# Mutating a minibinder against ribosomal protein uS8

The target is small ribosomal subunit protein uS8 from Gammaproteobacteria.

Target sequence: MTDPIADLLTRIRNALMRKKESVNAPYSKLKHELTKLLVKEGYLASVKKVKKDFDELEITLKYFNDQPVIKELVRESKPGLRQYISYKDIKPHKRGLGIKVLTTSKGLMTDRQAIKSEMGGEIICRVF

Starting binder: DAGLSLAQRRRKANKNVIFWGIQLPVLVARLKNSGDDDDDEKIQIIKDIISVSKELLKAMKYYARLLAQ

Modelled complex:
Amino acid sequence: MTDPIADLLTRIRNALMRKKESVNAPYSKLKHELTKLLVKEGYLASVKKVKKDFDELEITLKYFNDQPVIKELVRESKPGLRQYISYKDIKPHKRGLGIKVLTTSKGLMTDRQAIKSEMGGEIICRVF
Amino acid sequence: DAGLSLAQRRRKANKNVIFWGIQLPVLVARLKNSGDDDDDEKIQIIKDIISVSKELLKAMKYYARLLAQ
Repeated sequence: MTDPIADLLTRIRNALMRKKESVNAPYSKLKHELTKLLVKEGYLASVKKVKKDFDELEITLKYFNDQPVIKELVRESKPGLRQYISYKDIKPHKRGLGIKVLTTSKGLMTDRQAIKSEMGGEIICRVF
Repeated sequence: DAGLSLAQRRRKANKNVIFWGIQLPVLVARLKNSGDDDDDEKIQIIKDIISVSKELLKAMKYYARLLAQ
């Protein structure tokens, strides 16, 4: 069993450490939704699905003053170890400046969105 | 901080300026991408921008004072 989200986050971290402009990862709907959310929240510049031999995501990384905008990118839960958390129990990341990403019955959302919508879920990663 | 040299304080102050400074482009993108019909979200993002801007100004003033020594 693999952890495709952990693989995605590792590819992003490694590319940022090497100061690359972009990184590719194998396509999946979940990965695409996660990277779209990170673009919306200001951590990535863009993402698009590209068709080569196999479908891939092309993720454009974001820098400010030659520093990665993403300072922290951490996998929180794993396949096979699911932990539901109520919206009432979500703690802010970096005093609200960072985000936590949750899977919910209505899809991926940030911790702020989950609290506003009164929806619990599983925290899959945190970003700062 | 009695335990740090001037060089150590300068390095720490520089990192603090960068820490707060990087938050602004993240927050600006978040504001740009917020929905037109979510005024509460926009207000909270603007409050966060204001708060981070105040911290950045403090960090910049302190760093400038250390450089002047």

All structures and binding effects here are computed rather than measured, so they may be mistaken.

## A29E+N33S

Would A29E+N33S raise or lower binding relative to the current lead, the starting binder? Most likely lower it, by a wide predicted margin.

In helix 1, binder N33 hydrogen-bonds to the backbone of target K40, while binder A29 grazes target K40, G42 and K62. Serine may be too short for that bond, or glutamate too bulky for alanine's place. The mutant has no reliable pose to settle which.

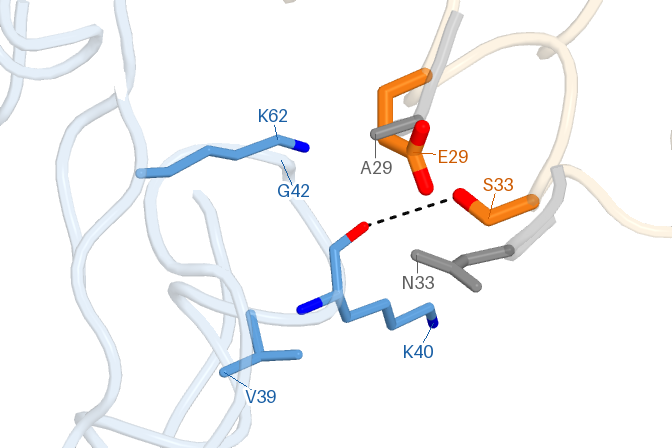
A29E+N33S near target V39, K40, G42 and K62, with old side chains gray, new ones orange and target residues blue. Each close-up shows one of several predicted models, with close polar atoms joined by dashes; the discussion ignores those that don't recur across predictions.

## V26F

What happens to binding with V26F? Predicted binding falls sharply.

Binder V26, in helix 1, rests against target Y43. The mutant cannot be placed with confidence, suggesting too little room for a phenyl ring.

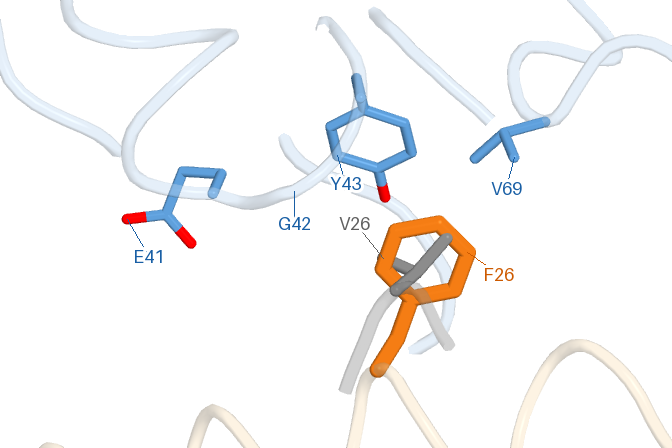
V26F near target E41, G42, Y43 and V69.

## N33V

Would N33V help the binder engage the target? No, it is expected to hinder engagement severely.

Valine's side chain cannot hydrogen-bond to the backbone of target K40, and no dependable complex emerges. This single mutation suggests that the amide of binder N33 matters, though valine also suits helices poorly.

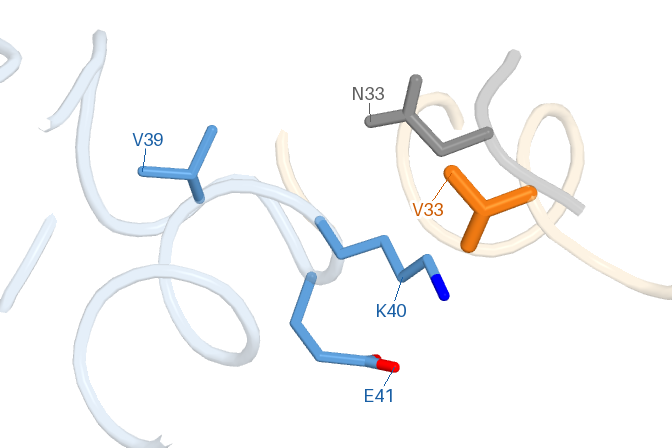
N33V near target V39, K40 and E41.

## Q23L+R30A

Is Q23L+R30A tolerated without loss of affinity? No, much of the predicted affinity is lost.

In helix 1, binder Q23 lies against target F128. Binder R30 forms a salt bridge with target E41 and hydrogen-bonds to its backbone and to target Y43. Alanine can make none of these bonds, which may explain the mutant's uncertain placement, although Q23L could contribute.

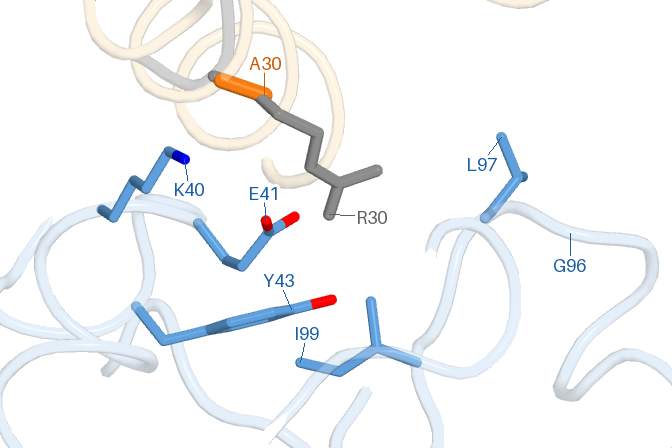
R30A overlaid on the earlier design's pose, near target E41, Y43 and L97.

## P25I

How would P25I change engagement? It greatly strengthens modelled engagement, and this mutant becomes the current lead.

Proline and isoleucine both touch target F64. Binder I18 replaces I22 against target Q67, and binder V52 eases away from target L97. Proline lacks the backbone hydrogen that helices use for bonding, so the gain may reflect a more regular helix 1.

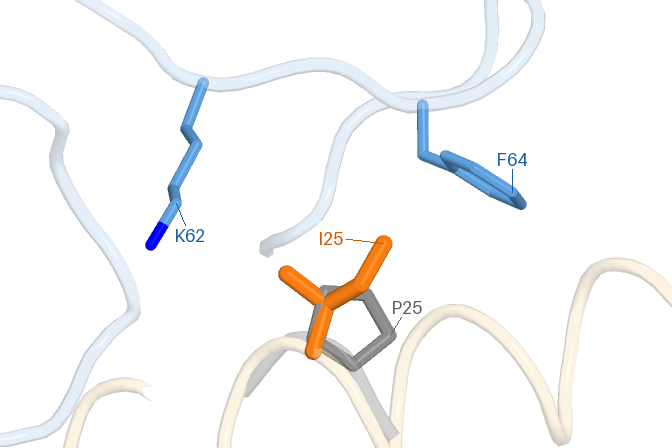
P25I near target K62 and F64.

## N33K+V52R

Should N33K+V52R raise or lower binding? The prediction is much lower binding.

Binder K33 still touches target K40 but loses asparagine's hydrogen bond to its backbone. In helix 2, binder R52 leans on target L97, which valine only brushed, while binder Q23 leaves target F128. The missing bond is a plausible cause, as is a charge beside leucine.

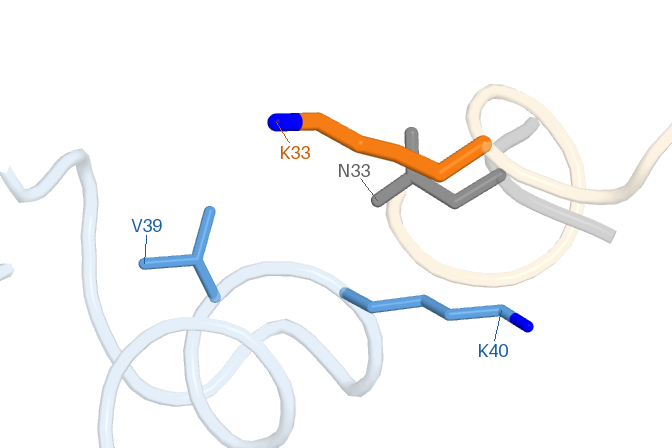
N33K near target V39 and K40.

## N33D

What does introducing N33D do? Computed binding drops steeply.

Aspartate nearly matches asparagine in shape, yet gives no trustworthy pose. It cannot donate a hydrogen bond, so the backbone of target K40 probably needs a donor at binder position 33.

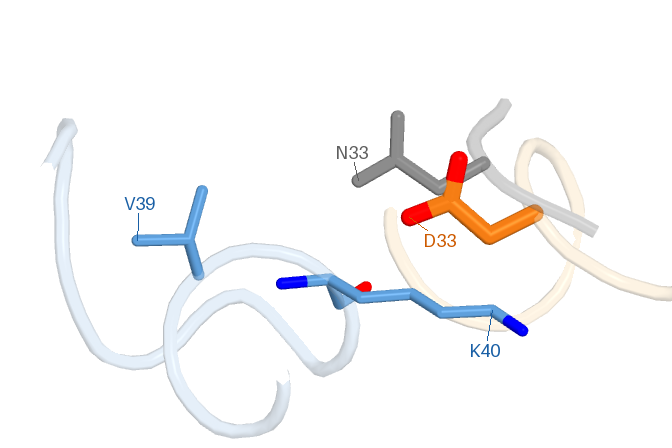
N33D near target V39 and K40.

## I22L+N33D

Would you expect I22L+N33D to help? No, predicted engagement is far weaker.

Binder I22, in helix 1, sits against target F64 and V69. Leucine keeps its hydrophobic character, but the mutant finds no convincing placement. N33D is already damaging alone, so this says little about leucine.

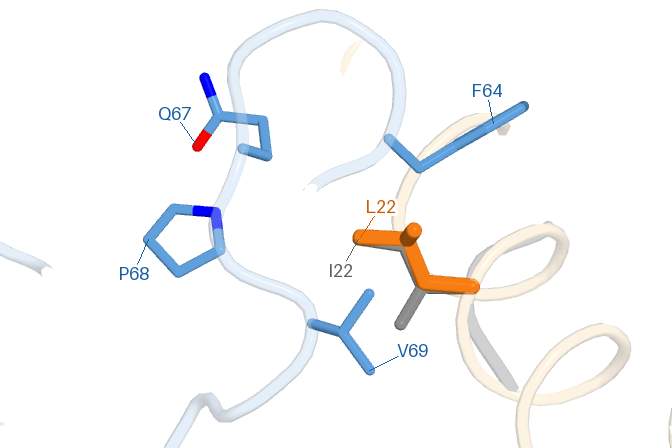
I22L overlaid on the earlier design's pose, near target F64, Q67, P68 and V69.

## R30I

Can the binder take R30I and keep its affinity? No, a large loss is predicted.

Isoleucine offers neither the charge nor the donors that binder R30 presents to target E41 and Y43, and the pose becomes unreliable. Hydrophobic bulk appears to be no substitute.

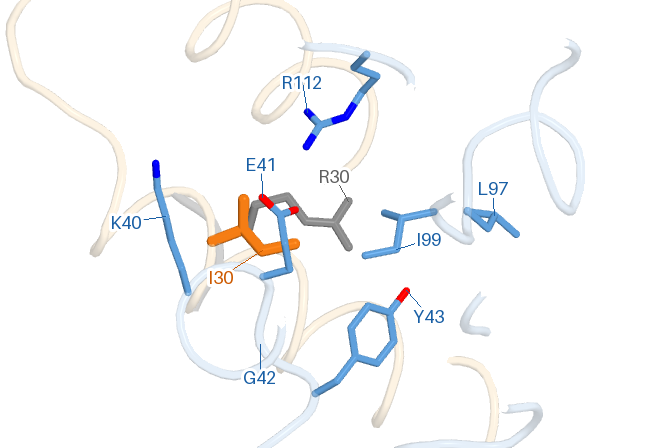
R30I overlaid on the earlier design's pose, near target E41, Y43 and R112.

## R30V

How does R30V affect engagement? It weakens modelled engagement drastically.

Valine likewise cannot bond to target E41 or Y43, and no credible complex results. Removing binder R30's charge from beside the positive target R112 apparently does not compensate.

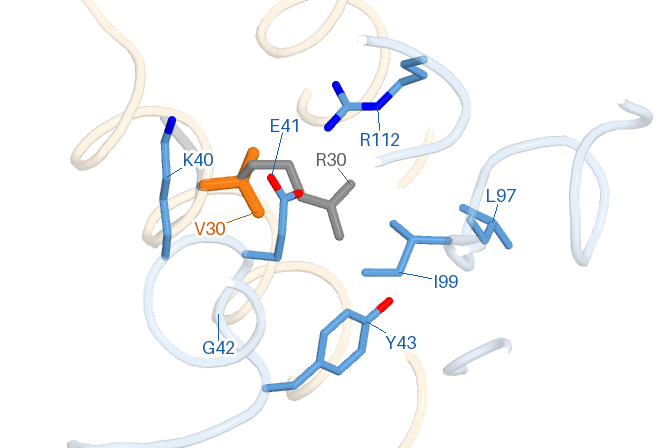
R30V overlaid on the earlier design's pose, near target E41, Y43 and R112.

## R30K+I45W

Does R30K+I45W move binding up or down? Far down, the prediction says.

Binder K30 keeps the salt bridge with target E41 but loses the hydrogen bonds to its backbone and to target Y43. In helix 2, binder W45 reaches target R112, where isoleucine had no steady contact. Charge alone may be insufficient at position 30, though tryptophan could share the blame.

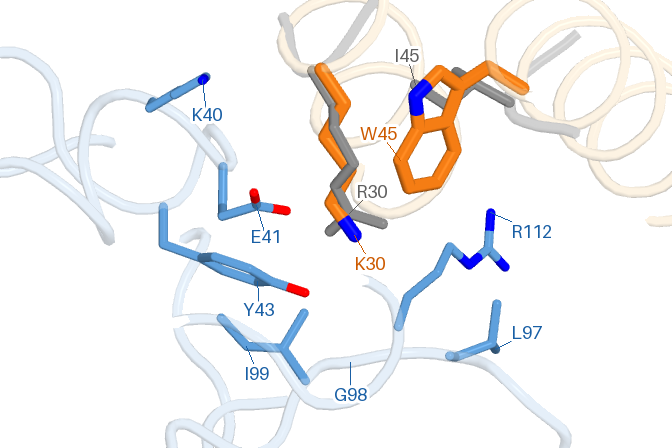
R30K+I45W near target E41, Y43, L97 and R112.

## N14F+N16R

What happens with N14F+N16R? Predicted binding increases, making this mutant the current lead.

Neither helix 1 asparagine has a steady target contact. Afterwards, binder F14 only skims target N65, and binder R16 still has no lasting partner there. The contacts do not explain the gain.

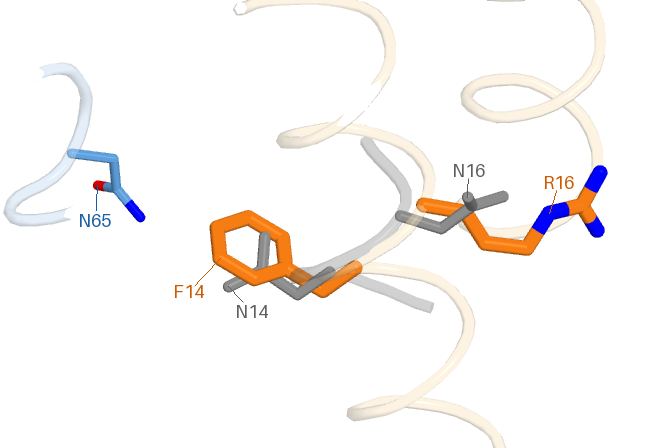
N14F+N16R with target N65.

## F19Y+I25A

Should F19Y+I25A help engagement? No, predicted engagement is about the same, so the current lead stays.

In helix 1, binder Y19 keeps phenylalanine's contact with target F128 and adds target K71. Binder A25 still meets target F64, while binder I18 leaves target Q67. This fits the idea that removing proline matters more than adding isoleucine, although the two mutations could offset each other.

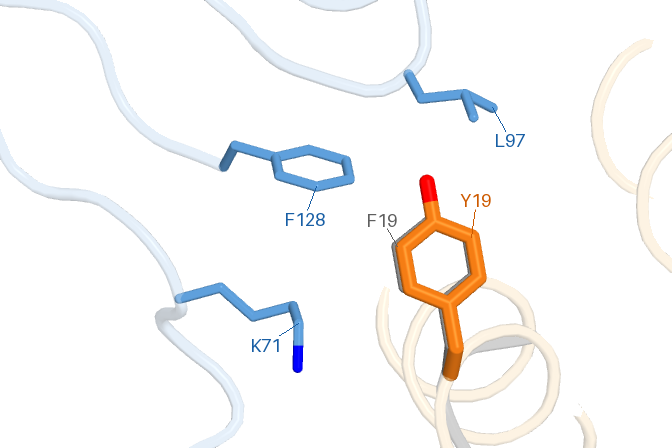
F19Y near target K71, L97 and F128.

## I25Y+E41T

Is I25Y+E41T tolerated? Yes, predicted affinity even improves, and the mutant becomes the current lead.

Where isoleucine meets only target F64, binder Y25 also covers target K62 and V69. In helix 2, binder E41 sat near the target's own E41, and threonine removes that like-charge pairing while hydrogen-bonding to target K116. Target K40 gains a hydrogen bond with the backbone of binder N33 and a salt bridge with binder D37, though binder I18 leaves target Q67. Broader packing, reduced repulsion or both could be responsible.

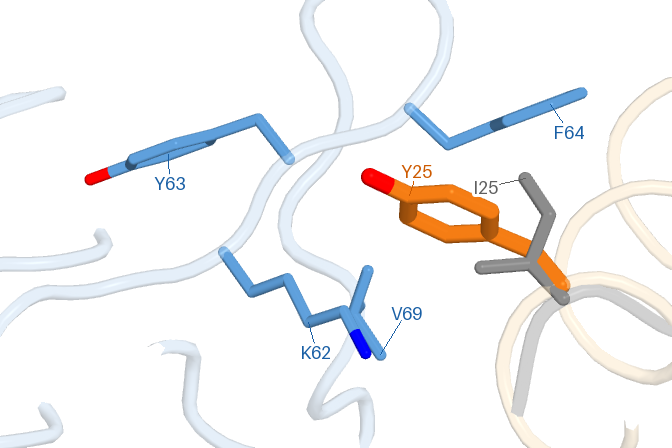
I25Y near target K62, Y63, F64 and V69.

## I18T+R30Q

How would I18T+R30Q alter engagement? It is expected to weaken it.

Binder Q30 keeps the hydrogen bond to target E41's backbone and adds one to target R95, but loses the salt bridge. In helix 1, binder position 18 trades target F64 and N65 for Q67. Binder D48 gains contact with target R95, while binder W20, V26 and Q44 part from target L97, G42 and R112, respectively. Arginine's charge probably counts, but I18T clouds that inference.

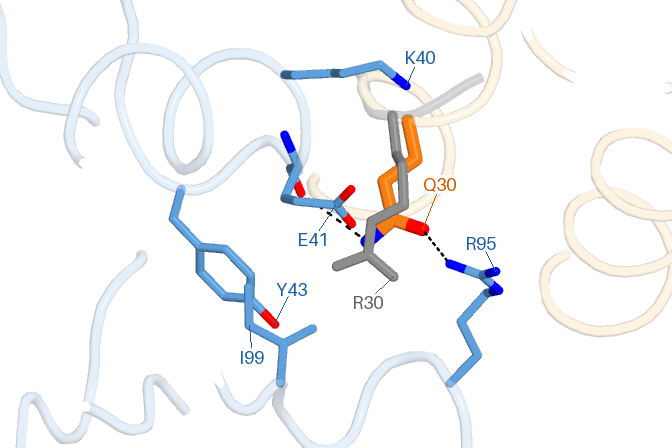
R30Q near target E41, Y43 and R95.

## D38E

Would D38E raise or lower binding? Likely neither: computed binding is about level, and the mutation is not kept.

Either acid in this binder loop forms a salt bridge with target K116, so length seems unimportant. Binder D40 also pairs with that lysine in the mutant, without evident benefit.

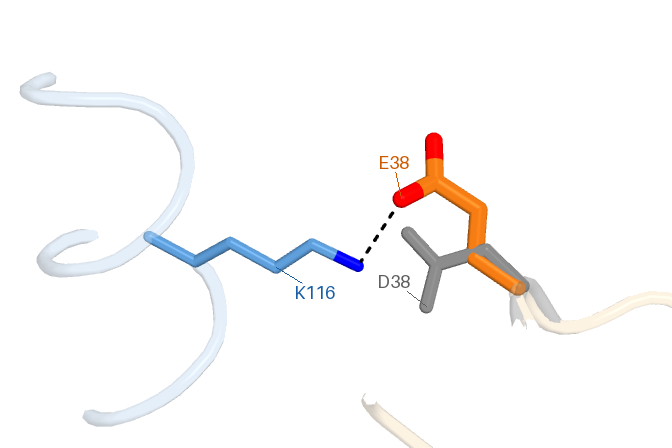
D38E near target K116.

## F14Y+G21A

What follows from F14Y+G21A? Predicted binding stays roughly put, and the current lead stands.

In helix 1, binder Y14 turns a glancing contact with target N65 into a hydrogen bond. Binder A21 settles against target F64, which glycine hardly reached, but binder I18 loses that ring. These changes may cancel.

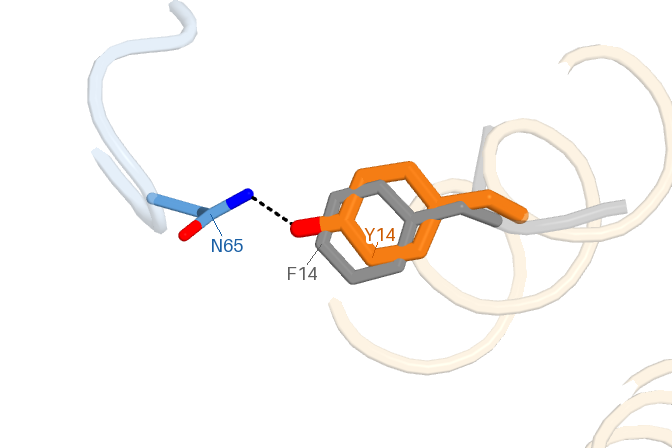
F14Y near target N65.

## What uS8 wants from a binder

The best design carries N14F+N16R+P25Y+E41T. It has a confidently modelled interface and is predicted to bind far better than the starting binder.

Final binder: DAGLSLAQRRRKAFKRVIFWGIQLYVLVARLKNSGDDDDDTKIQIIKDIISVSKELLKAMKYYARLLAQ

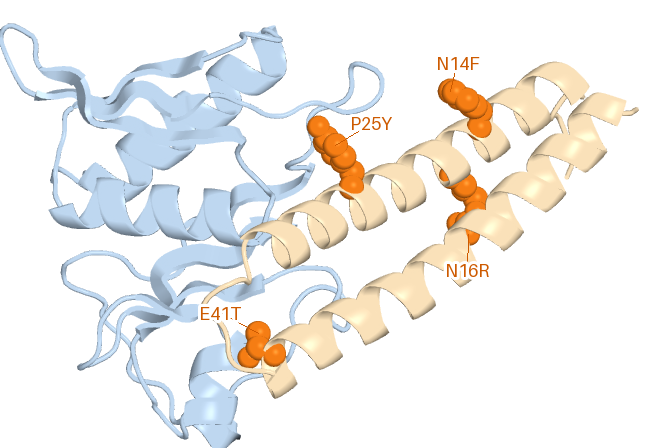
The final complex, with the target pale blue, the binder pale orange and side chains that differ from the start as orange spheres.

The predictions favor a helix 1 with specific polar anchors. Binder R30 offers both charge and hydrogen bonding to target E41, and binder N33 offers an amide to the target backbone at V39 and K40. Every mutant that replaces either fares worse.

They also favor hydrophobic cover around target F64 and V69, supplied by binder I18, I22 and Y25, with a compact V26 against target Y43. Binder F19 and W20 meet target F128 and L97, while binder D37, D38 and D48 pair with target K40, K116 and R112, though the need for these contacts is untested.

The predictions argue against proline at binder position 25 and phenylalanine at 26. More tentatively, they favor a neutral polar side chain over an acid at binder position 41.